The target is a DUF551 domain-containing protein from Moraxella bovis. Its binding site is a largely hydrophobic surface formed by neighboring helices and the loop between them, with polar and charged side chains along the edges. The binder is a 64-residue minibinder that lays two helices against this surface. All structures and binding outcomes described here are computed predictions, not assay results.

Target sequence: MTALPLFFGEVNMNSLDIIKQHIIKTLTFYNLSRKNKSLRAELGKIHSLADKLSENNSWISVDDELPPDFESVLTLSIMNTYQILSLQKNGEYFDFARKETVRVDYITHWQPLPQPPKE

Starting binder sequence: SKSKKELLEELKELRETLKRMLKEIKRELKKNGMSGEDRMLVYLLEKIVKLIKEYREERARKAQ

Predicted complex (target, then binder):
């Protein structure tokens, strides 16, 4: 089984979360609003950009990166519908639960499946 | 809305801007002697610059 970045949950904070936390720590620790407005603005821009990248990192565009072959992933369609699909060697998506093929151009984004609850 | 590639390019530009500002901040602080608080500020800013670089390198490795 190929390891996925999200299968460890909270212990695997992604790099963007770490960047945002460091920015908040810096702003809080030094209270930069009075000392250097340009620096505060720049750190704010980076934090905002990291937020936007976090949303996009949850959904991965198929134009940027295809899902791993034969692994079930959550997909987003051109109709904004969700399906759990697996990319097959022929480049088509397959829904194992419904035994249906889904065209490659119907899917725009994907992300790894969340880790099951532990109880 | 902007694509992931456009956002990554903006992040690169903002990192370069922060690097330039950090150089200026270090120069000014050294003129008057750097306090412990000044050293911590520089450390935190350098850490942010390094973390952004590491994120971009990790993205590049995953794209292989």
């Amino acid at each position: 089984m190929t390891a996925l970045p999200l299968f460890f949950g909270e212990v695997n904070m992604n790099s963007l979360d770490i960047i945002k936390q460091h920015i908040i720590k810096t702003l809080t620790f030094y209270n930069l609003s009075r000392k250097n407005k340009s620096l505060r603005a720049e750190l704010g821009k980076i934090h905002s950009l990291a937020d936007k990248l976090s949303e996009n990192n949850s959904w991965i565009s198929v134009d940027d990166e295809l899902p791993p072959d034969f692994e079930s992933v959550l997909t987003l369609s051109i109709m904004n519908t969700y399906q759990i699909l697996s990319l097959q060697k022929n480049g088509e998506y397959f829904d194992f639960a419904r035994k249906e093929t889904v065209r490659v151009d119907y899917i725009t984004h994907w992300q790894p499946l969340p880790q099951p609850p532990k109880e | 809305s902007k694509s992931k590639k456009e956002l990554l390019e903006e992040l690169k530009e903002l990192r370069e801007t922060l690097k330039r500002m950090l150089k200026e901040i270090k120069r000014e602080l050294k003129k008057n002697g750097m306090s412990g608080e000044d050293r911590m500020l520089v450390y935190l800013l350098e850490k942010i610059v390094k973390l952004i670089k590491e994120y971009r390198e990790e993205r590049a490795r995953k794209a292989q």

Each mutant is built from and compared with the template, the best design so far, which at first is the starting binder. Substitutions always refer to the binder.

## Mutant 1: L7I/E37L

The predicted effect of L7I/E37L is to weaken binding greatly. In the template, L7 on the first helix rests against target L49, K52 and L53, while E37 on the second makes a backbone hydrogen bond to target Y30. The mutant cannot be placed reliably on the target, so neither substitution can be singled out. Both are discarded.

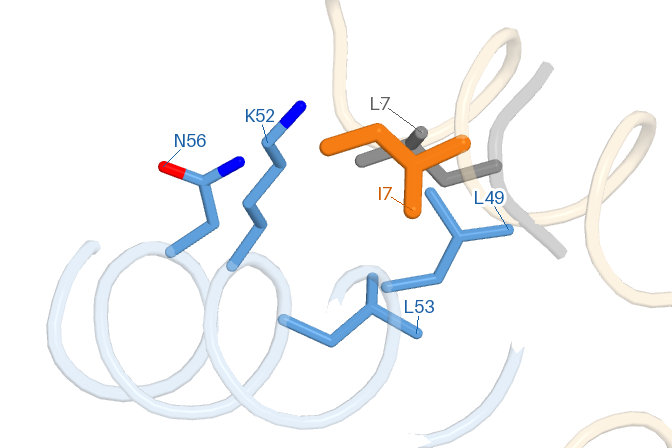
L7I beside target L49, K52 and L53, with the old side chain gray, the new one orange and target residues blue. Here and below, any dashes link polar atoms that lie close in one sampled model; the description keeps to bonds found in a majority of the models.

## Mutant 2: L14S/L41M

The L14S/L41M mutant's affinity is estimated to be higher than the template's. Binder L14 lies against target K45 and I46; serine keeps the I46 contact and adds a hydrogen bond to target E42. Binder M41 still touches target Y30, though without the former backbone hydrogen bond. A small hydroxyl group plausibly suits this charged edge, but either substitution could supply the gain. This mutant becomes the template.

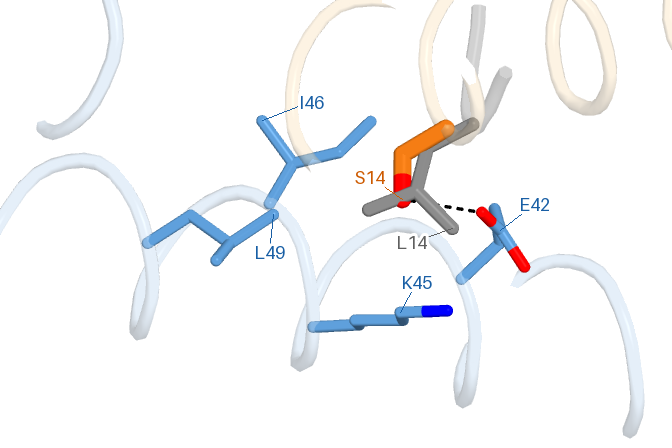
L14S with target E42, K45, I46 and L49.

## Mutant 3: L7W/K62Y

Compared with the template, the binder carrying L7W/K62Y shows essentially no change in predicted affinity. Tryptophan keeps leucine's contacts with target K52 and L53 and also reaches L49. Tyrosine trades lysine's glancing contact with target E65 for packing against target F8. The added contact brings no evident benefit, and the template stands.

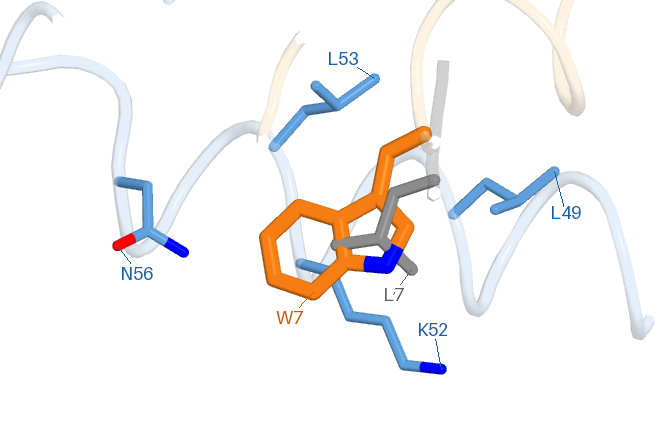
L7W with target L49, K52 and L53.

## Mutant 4: S14I/L18Y

What S14I/L18Y does to modelled binding is weaken it sharply. Isoleucine still meets target I46 but has no hydroxyl to offer target E42. Tyrosine retains leucine's contacts with target L43 and I46 and extends to L39. The lost hydrogen bond, a bulky polar ring among aliphatic side chains, or both may be responsible. Neither substitution is kept.

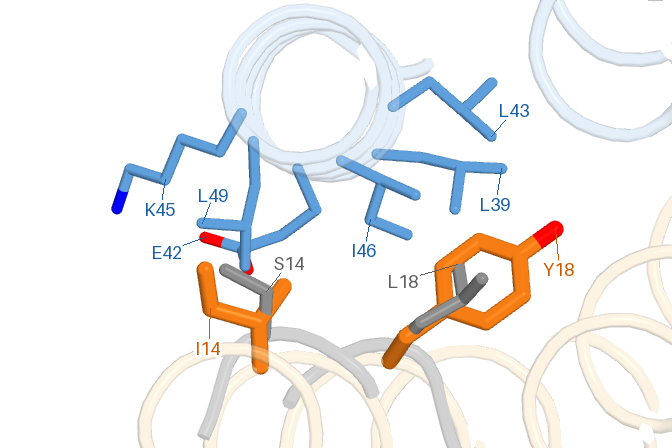
S14I and L18Y with target L39, E42, L43 and I46.

## Mutant 5: K5E/E16K

The affinity of K5E/E16K is estimated to be close to the template's. Binder K5 only grazes target D64, and neither E5 nor either residue at position 16 holds a lasting contact. These charge reversals probably lie too far from the interface to matter. The template is unchanged.

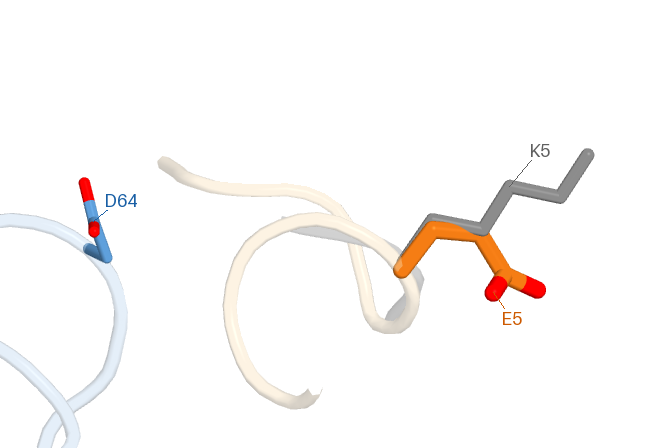
K5E with target D64.

## Mutant 6: L11P/M40W

Relative to the template, L11P/M40W shows a large loss of predicted affinity. Binder L11 normally sits against target L49, whereas M40 merely brushes target Y30. The mutant has no dependable bound structure. Proline lacks the amide hydrogen that a helix needs and may distort the first helix, although an effect of the tryptophan cannot be excluded. The pair is dropped.

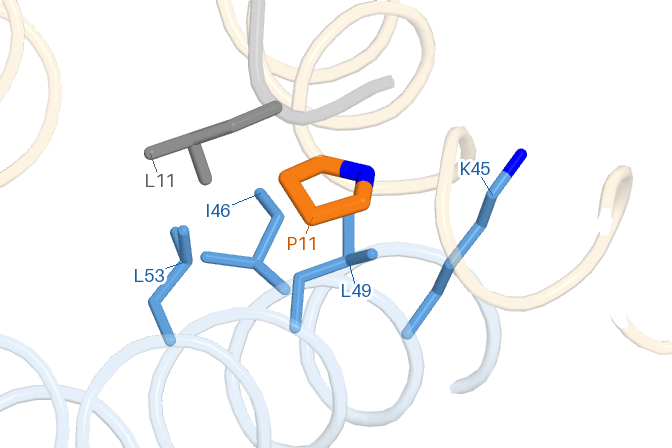
L11P laid onto the template's pose, with target K45, I46, L49 and L53.

## Mutant 7: L18M/L44I

L18M/L44I is predicted to leave binding about as it is. Methionine preserves the contacts with target L43 and I46 and adds L39 and E42, suggesting that a flexible nonpolar chain fits here. Binder I44 settles against target H22 and K25, where leucine has only marginal contacts, but binder L51 loses target H22. The template is retained.

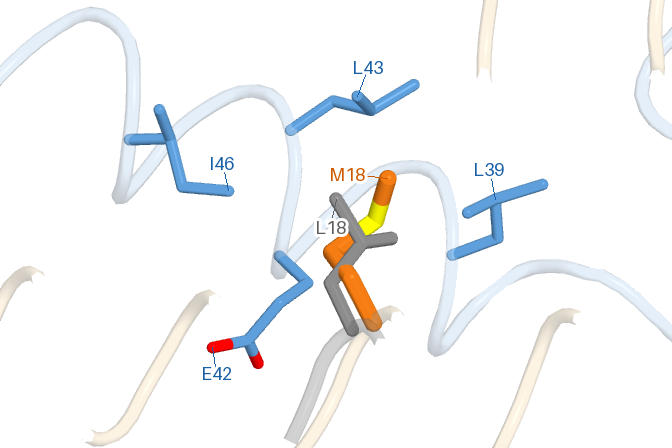
L18M with target L39, E42, L43 and I46.

## Mutant 8: L44H/R59E

The estimated affinity of L44H/R59E exceeds the template's. Where L44 only skims target H22, T26 and Y30, histidine forms a hydrogen bond to target H22 and leans on K25. R59E removes a salt bridge with target E65 and makes no stable contact in its place. The polar pairing at position 44 is a plausible source of the gain, but it is not tested alone. Both substitutions enter the template.

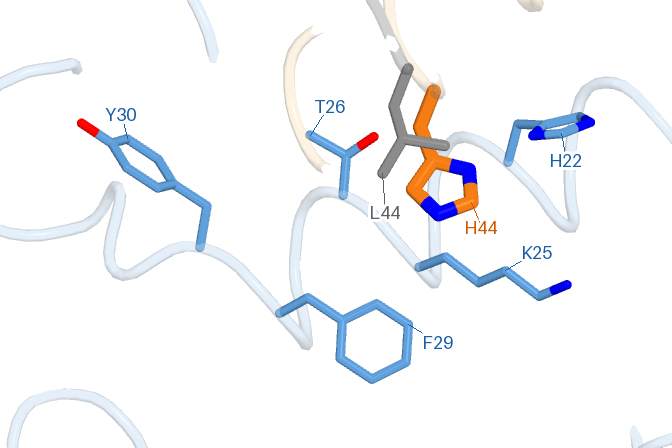
L44H with target H22, K25, T26 and Y30.

## Mutant 9: H44N/I48F

Against the template, the binder carrying H44N/I48F shows a steep loss of computed affinity. Asparagine makes a backbone hydrogen bond to target H22 and a hydrogen bond to Y30, but leaves K25. Phenylalanine spreads beyond isoleucine's partners, target H22 and I23, to I19, L43 and I46. Meanwhile binder L18 loses target I46 and binder I52 loses target I19, which suggests that the ring crowds out its neighbors. Neither change is adopted.

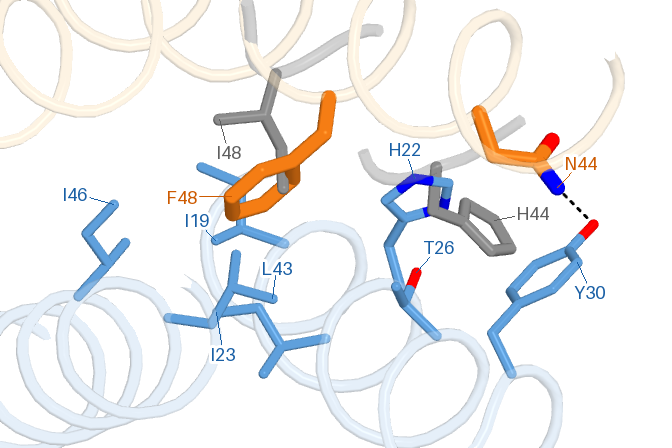
H44N and I48F with target I19, H22, I23, Y30, L43 and I46.

## Mutant 10: L18K/L51V

The expected effect of L18K/L51V is to weaken binding severely. Lysine forms a salt bridge with target E42 and a hydrogen bond to its backbone, but gives up target L43. Binder S14 also loses its bond to E42, and binder L45 its contact with L43. Valine keeps target I18 and I19 and adds S15. The new ion pair seems a poor exchange for nonpolar packing, though the smaller valine may contribute. The template stays.

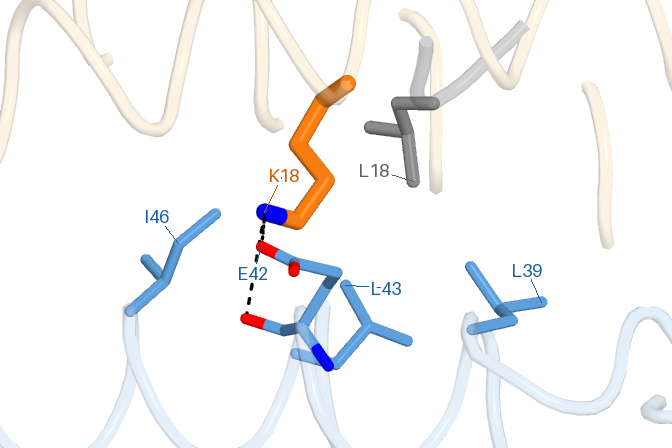
L18K with target L39, E42, L43 and I46.

## Mutant 11: E10Y/L51F

The E10Y/L51F mutant's affinity is estimated to be near the template's. Tyrosine lies on target L49 just as glutamate does, and phenylalanine covers target I18 and I19 just as leucine does. Both positions apparently have room for a ring, but the pair offers no advantage and is not retained.

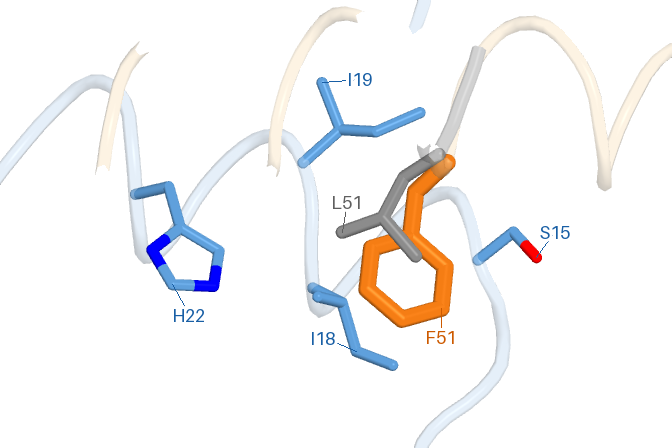
L51F with target S15, I18, I19 and H22.

## Mutant 12: M41I/K47M

In comparison with the template, M41I/K47M shows no appreciable change in predicted affinity. Binder position 41 still meets target Y30, and position 47 still meets target H22. Lysine may therefore act mainly through its hydrocarbon stem, which methionine can mimic. The template is kept.

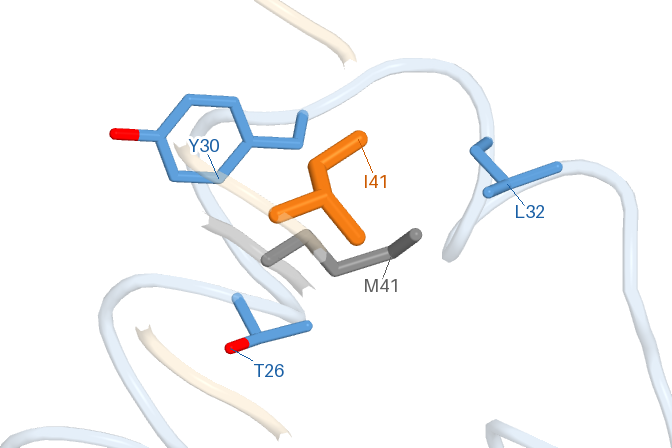
M41I with target T26, Y30 and L32.

## Mutant 13: K4I/L11D

What K4I/L11D does to predicted binding is weaken it drastically. Binder K4 scarcely reaches target L53, while L11 rests on target L49. No trustworthy placement emerges for the mutant, so the explanation rests on chemistry: aspartate is costly to bury against leucine and is a poor helix former, making it the likelier cause. Both substitutions are set aside.

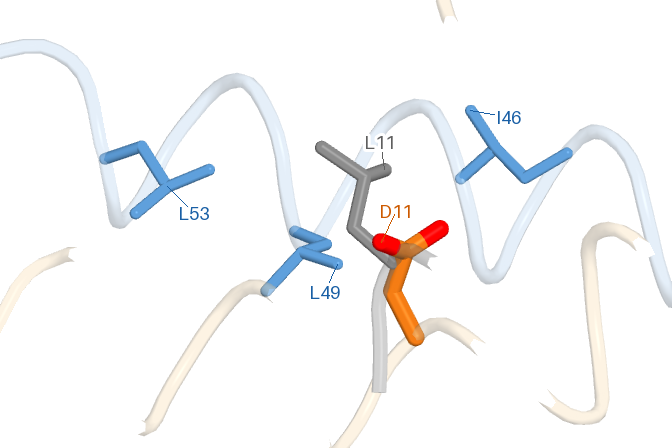
L11D with target I46, L49 and L53.

## Mutant 14: M41W/L51F

The affinity estimated for M41W/L51F is similar to the template's. Tryptophan keeps methionine's contact with target Y30, reaches L32 and L39, and hydrogen-bonds to T26 and S33. Phenylalanine adds target S15 to I18 and I19. The contacts do not explain why this richer interface brings no gain, and the template remains.

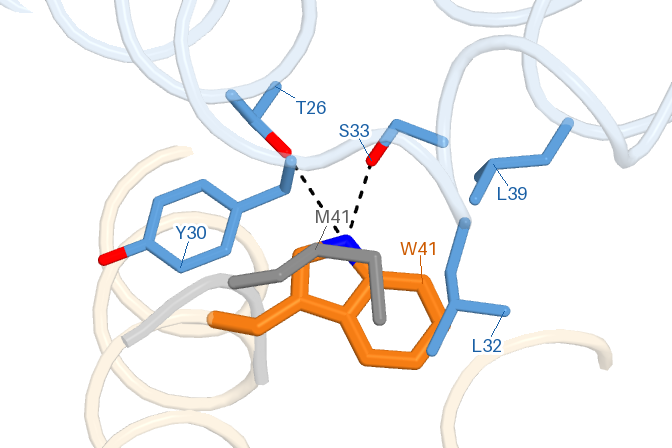
M41W with target T26, Y30, L32, S33 and L39.

## Mutant 15: L11Y/Y43E

Compared with the template, the binder carrying L11Y/Y43E shows a loss of predicted affinity. Beyond leucine's partner, target L49, Y11 touches target L16, I19, I46, A50 and L53, while binder I52 loses target I19. Y43E removes a faint contact with target H22. The ring at position 11 may be too large or polar for this hydrophobic patch, although its effect is not isolated. The mutant is discarded.

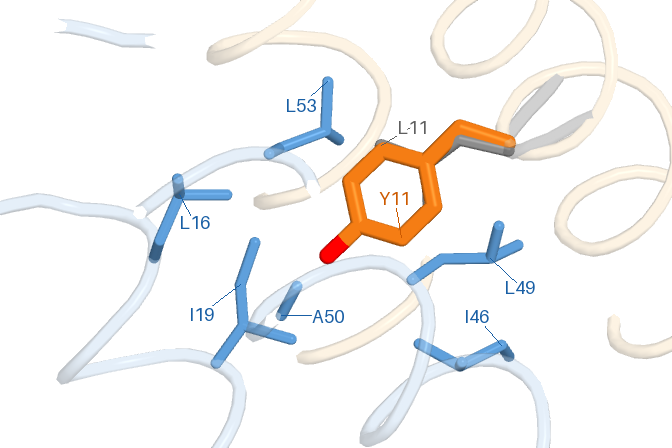
L11Y with target L16, I19, I46, L49 and L53, the old binder laid onto the new pose.

## Mutant 16: L29Q/D38N

L29Q/D38N is expected to leave binding much as it is. Neither binder position holds a persistent contact with the target before or after substitution, which is consistent with the neutral result. The template carries on unchanged.

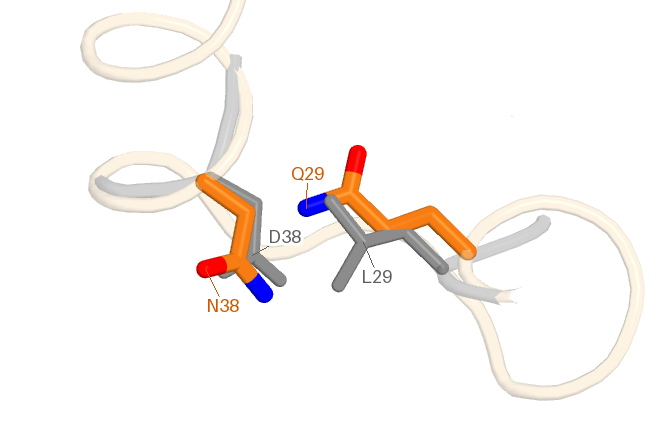
L29Q and D38N, the old binder laid onto the new pose, with no target residue near enough to draw.

## Mutant 17: I48T/Y55V

The I48T/Y55V mutant's affinity is estimated to be lower than the template's. Threonine keeps target I23 but loses H22, and valine keeps target L16 but loses S15. Both side chains shrink, probably leaving this target helix less well covered, and new contacts elsewhere with target F29 and H22 do not appear to compensate. Neither substitution is carried forward.

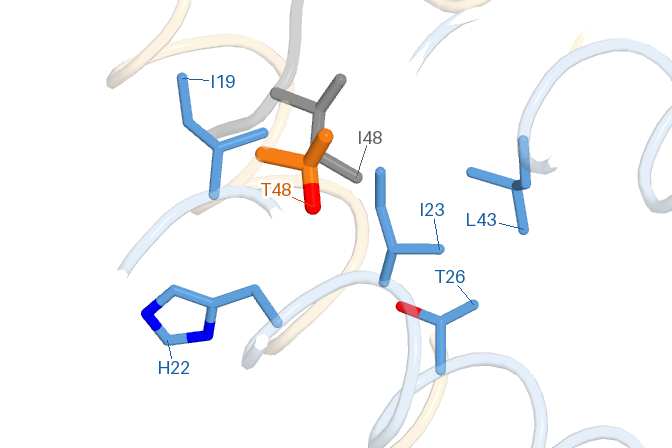
I48T with target I19, H22, I23 and T26.

## Mutant 18: D38L/M41Y

Relative to the template, D38L/M41Y shows little change in computed affinity. Leucine reaches target L32, where aspartate has no lasting partner, and tyrosine exchanges methionine's contact with target Y30 for T26, F29 and L32. Binder E37, M40 and H44 also gain target F29. Extra contact around the target's loop again seems to add little, and the template is retained.

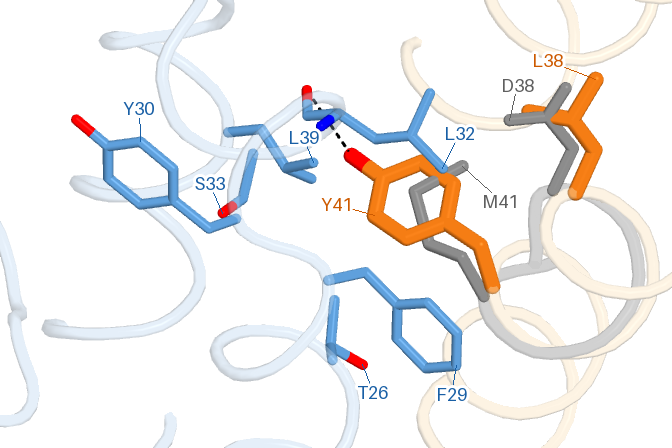
D38L and M41Y with target T26, F29, Y30 and L32.

## Mutant 19: T17V/A60K

The modelled effect of T17V/A60K is to leave binding about the same. Valine resembles threonine in shape and lies against the same target residue, E42, so the hydroxyl appears dispensable. Binder position 60 stays clear of the target. Neither substitution is adopted.

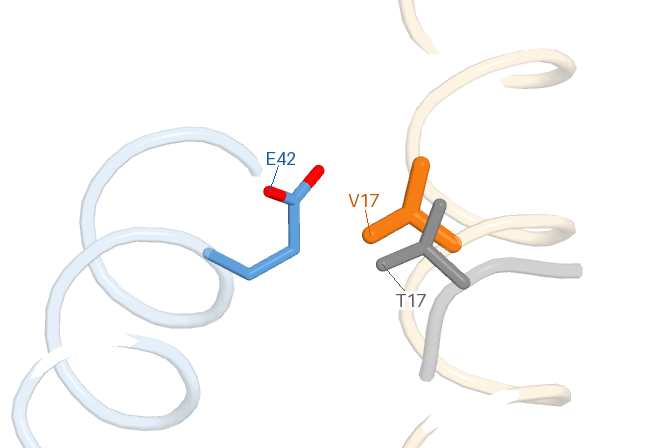
T17V with target E42.

## The final design

The best design overall is mutant 8, which carries L14S/L41M/L44H/R59E relative to the starting binder and is predicted to bind far more strongly than it.

Final binder sequence: SKSKKELLEELKESRETLKRMLKEIKRELKKNGMSGEDRMMVYHLEKIVKLIKEYREEEARKAQ

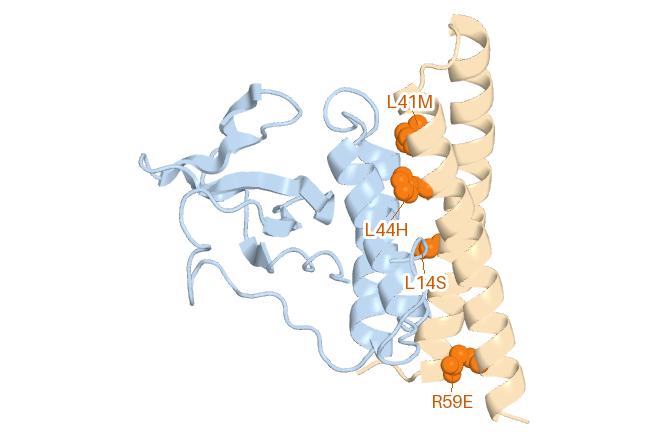
The final complex, with the target pale blue, the binder pale orange and side chains that differ from the start as orange spheres.

The predictions favor a core of medium-sized nonpolar side chains. On the binder's first helix, L7, L8 and L11 cover the region of target L49 and L53, L18 covers target L43 and I46, and M21 and I25 meet target L39. On the second, binder L45 meets target L39 and L43, while binder I48, L51, I52 and Y55 follow the target helix from I23 to S15. At the edges, the favored design has hydrogen-bonding groups: binder S14 facing target E42, and binder H44 facing target H22. Binder position 41 accepts varied nonpolar or aromatic residues, and positions 7, 10 and 51 tolerate rings without evident gain.

Because the substitutions come in pairs, what to avoid is an inference. The predictions disfavor mutants with proline, aspartate or tyrosine at binder position 11, lysine or tyrosine at 18, or phenylalanine at 48, as well as shrinking 48 and 55 together. They favor side chains that fit beside their neighbors over those that simply touch more of the target.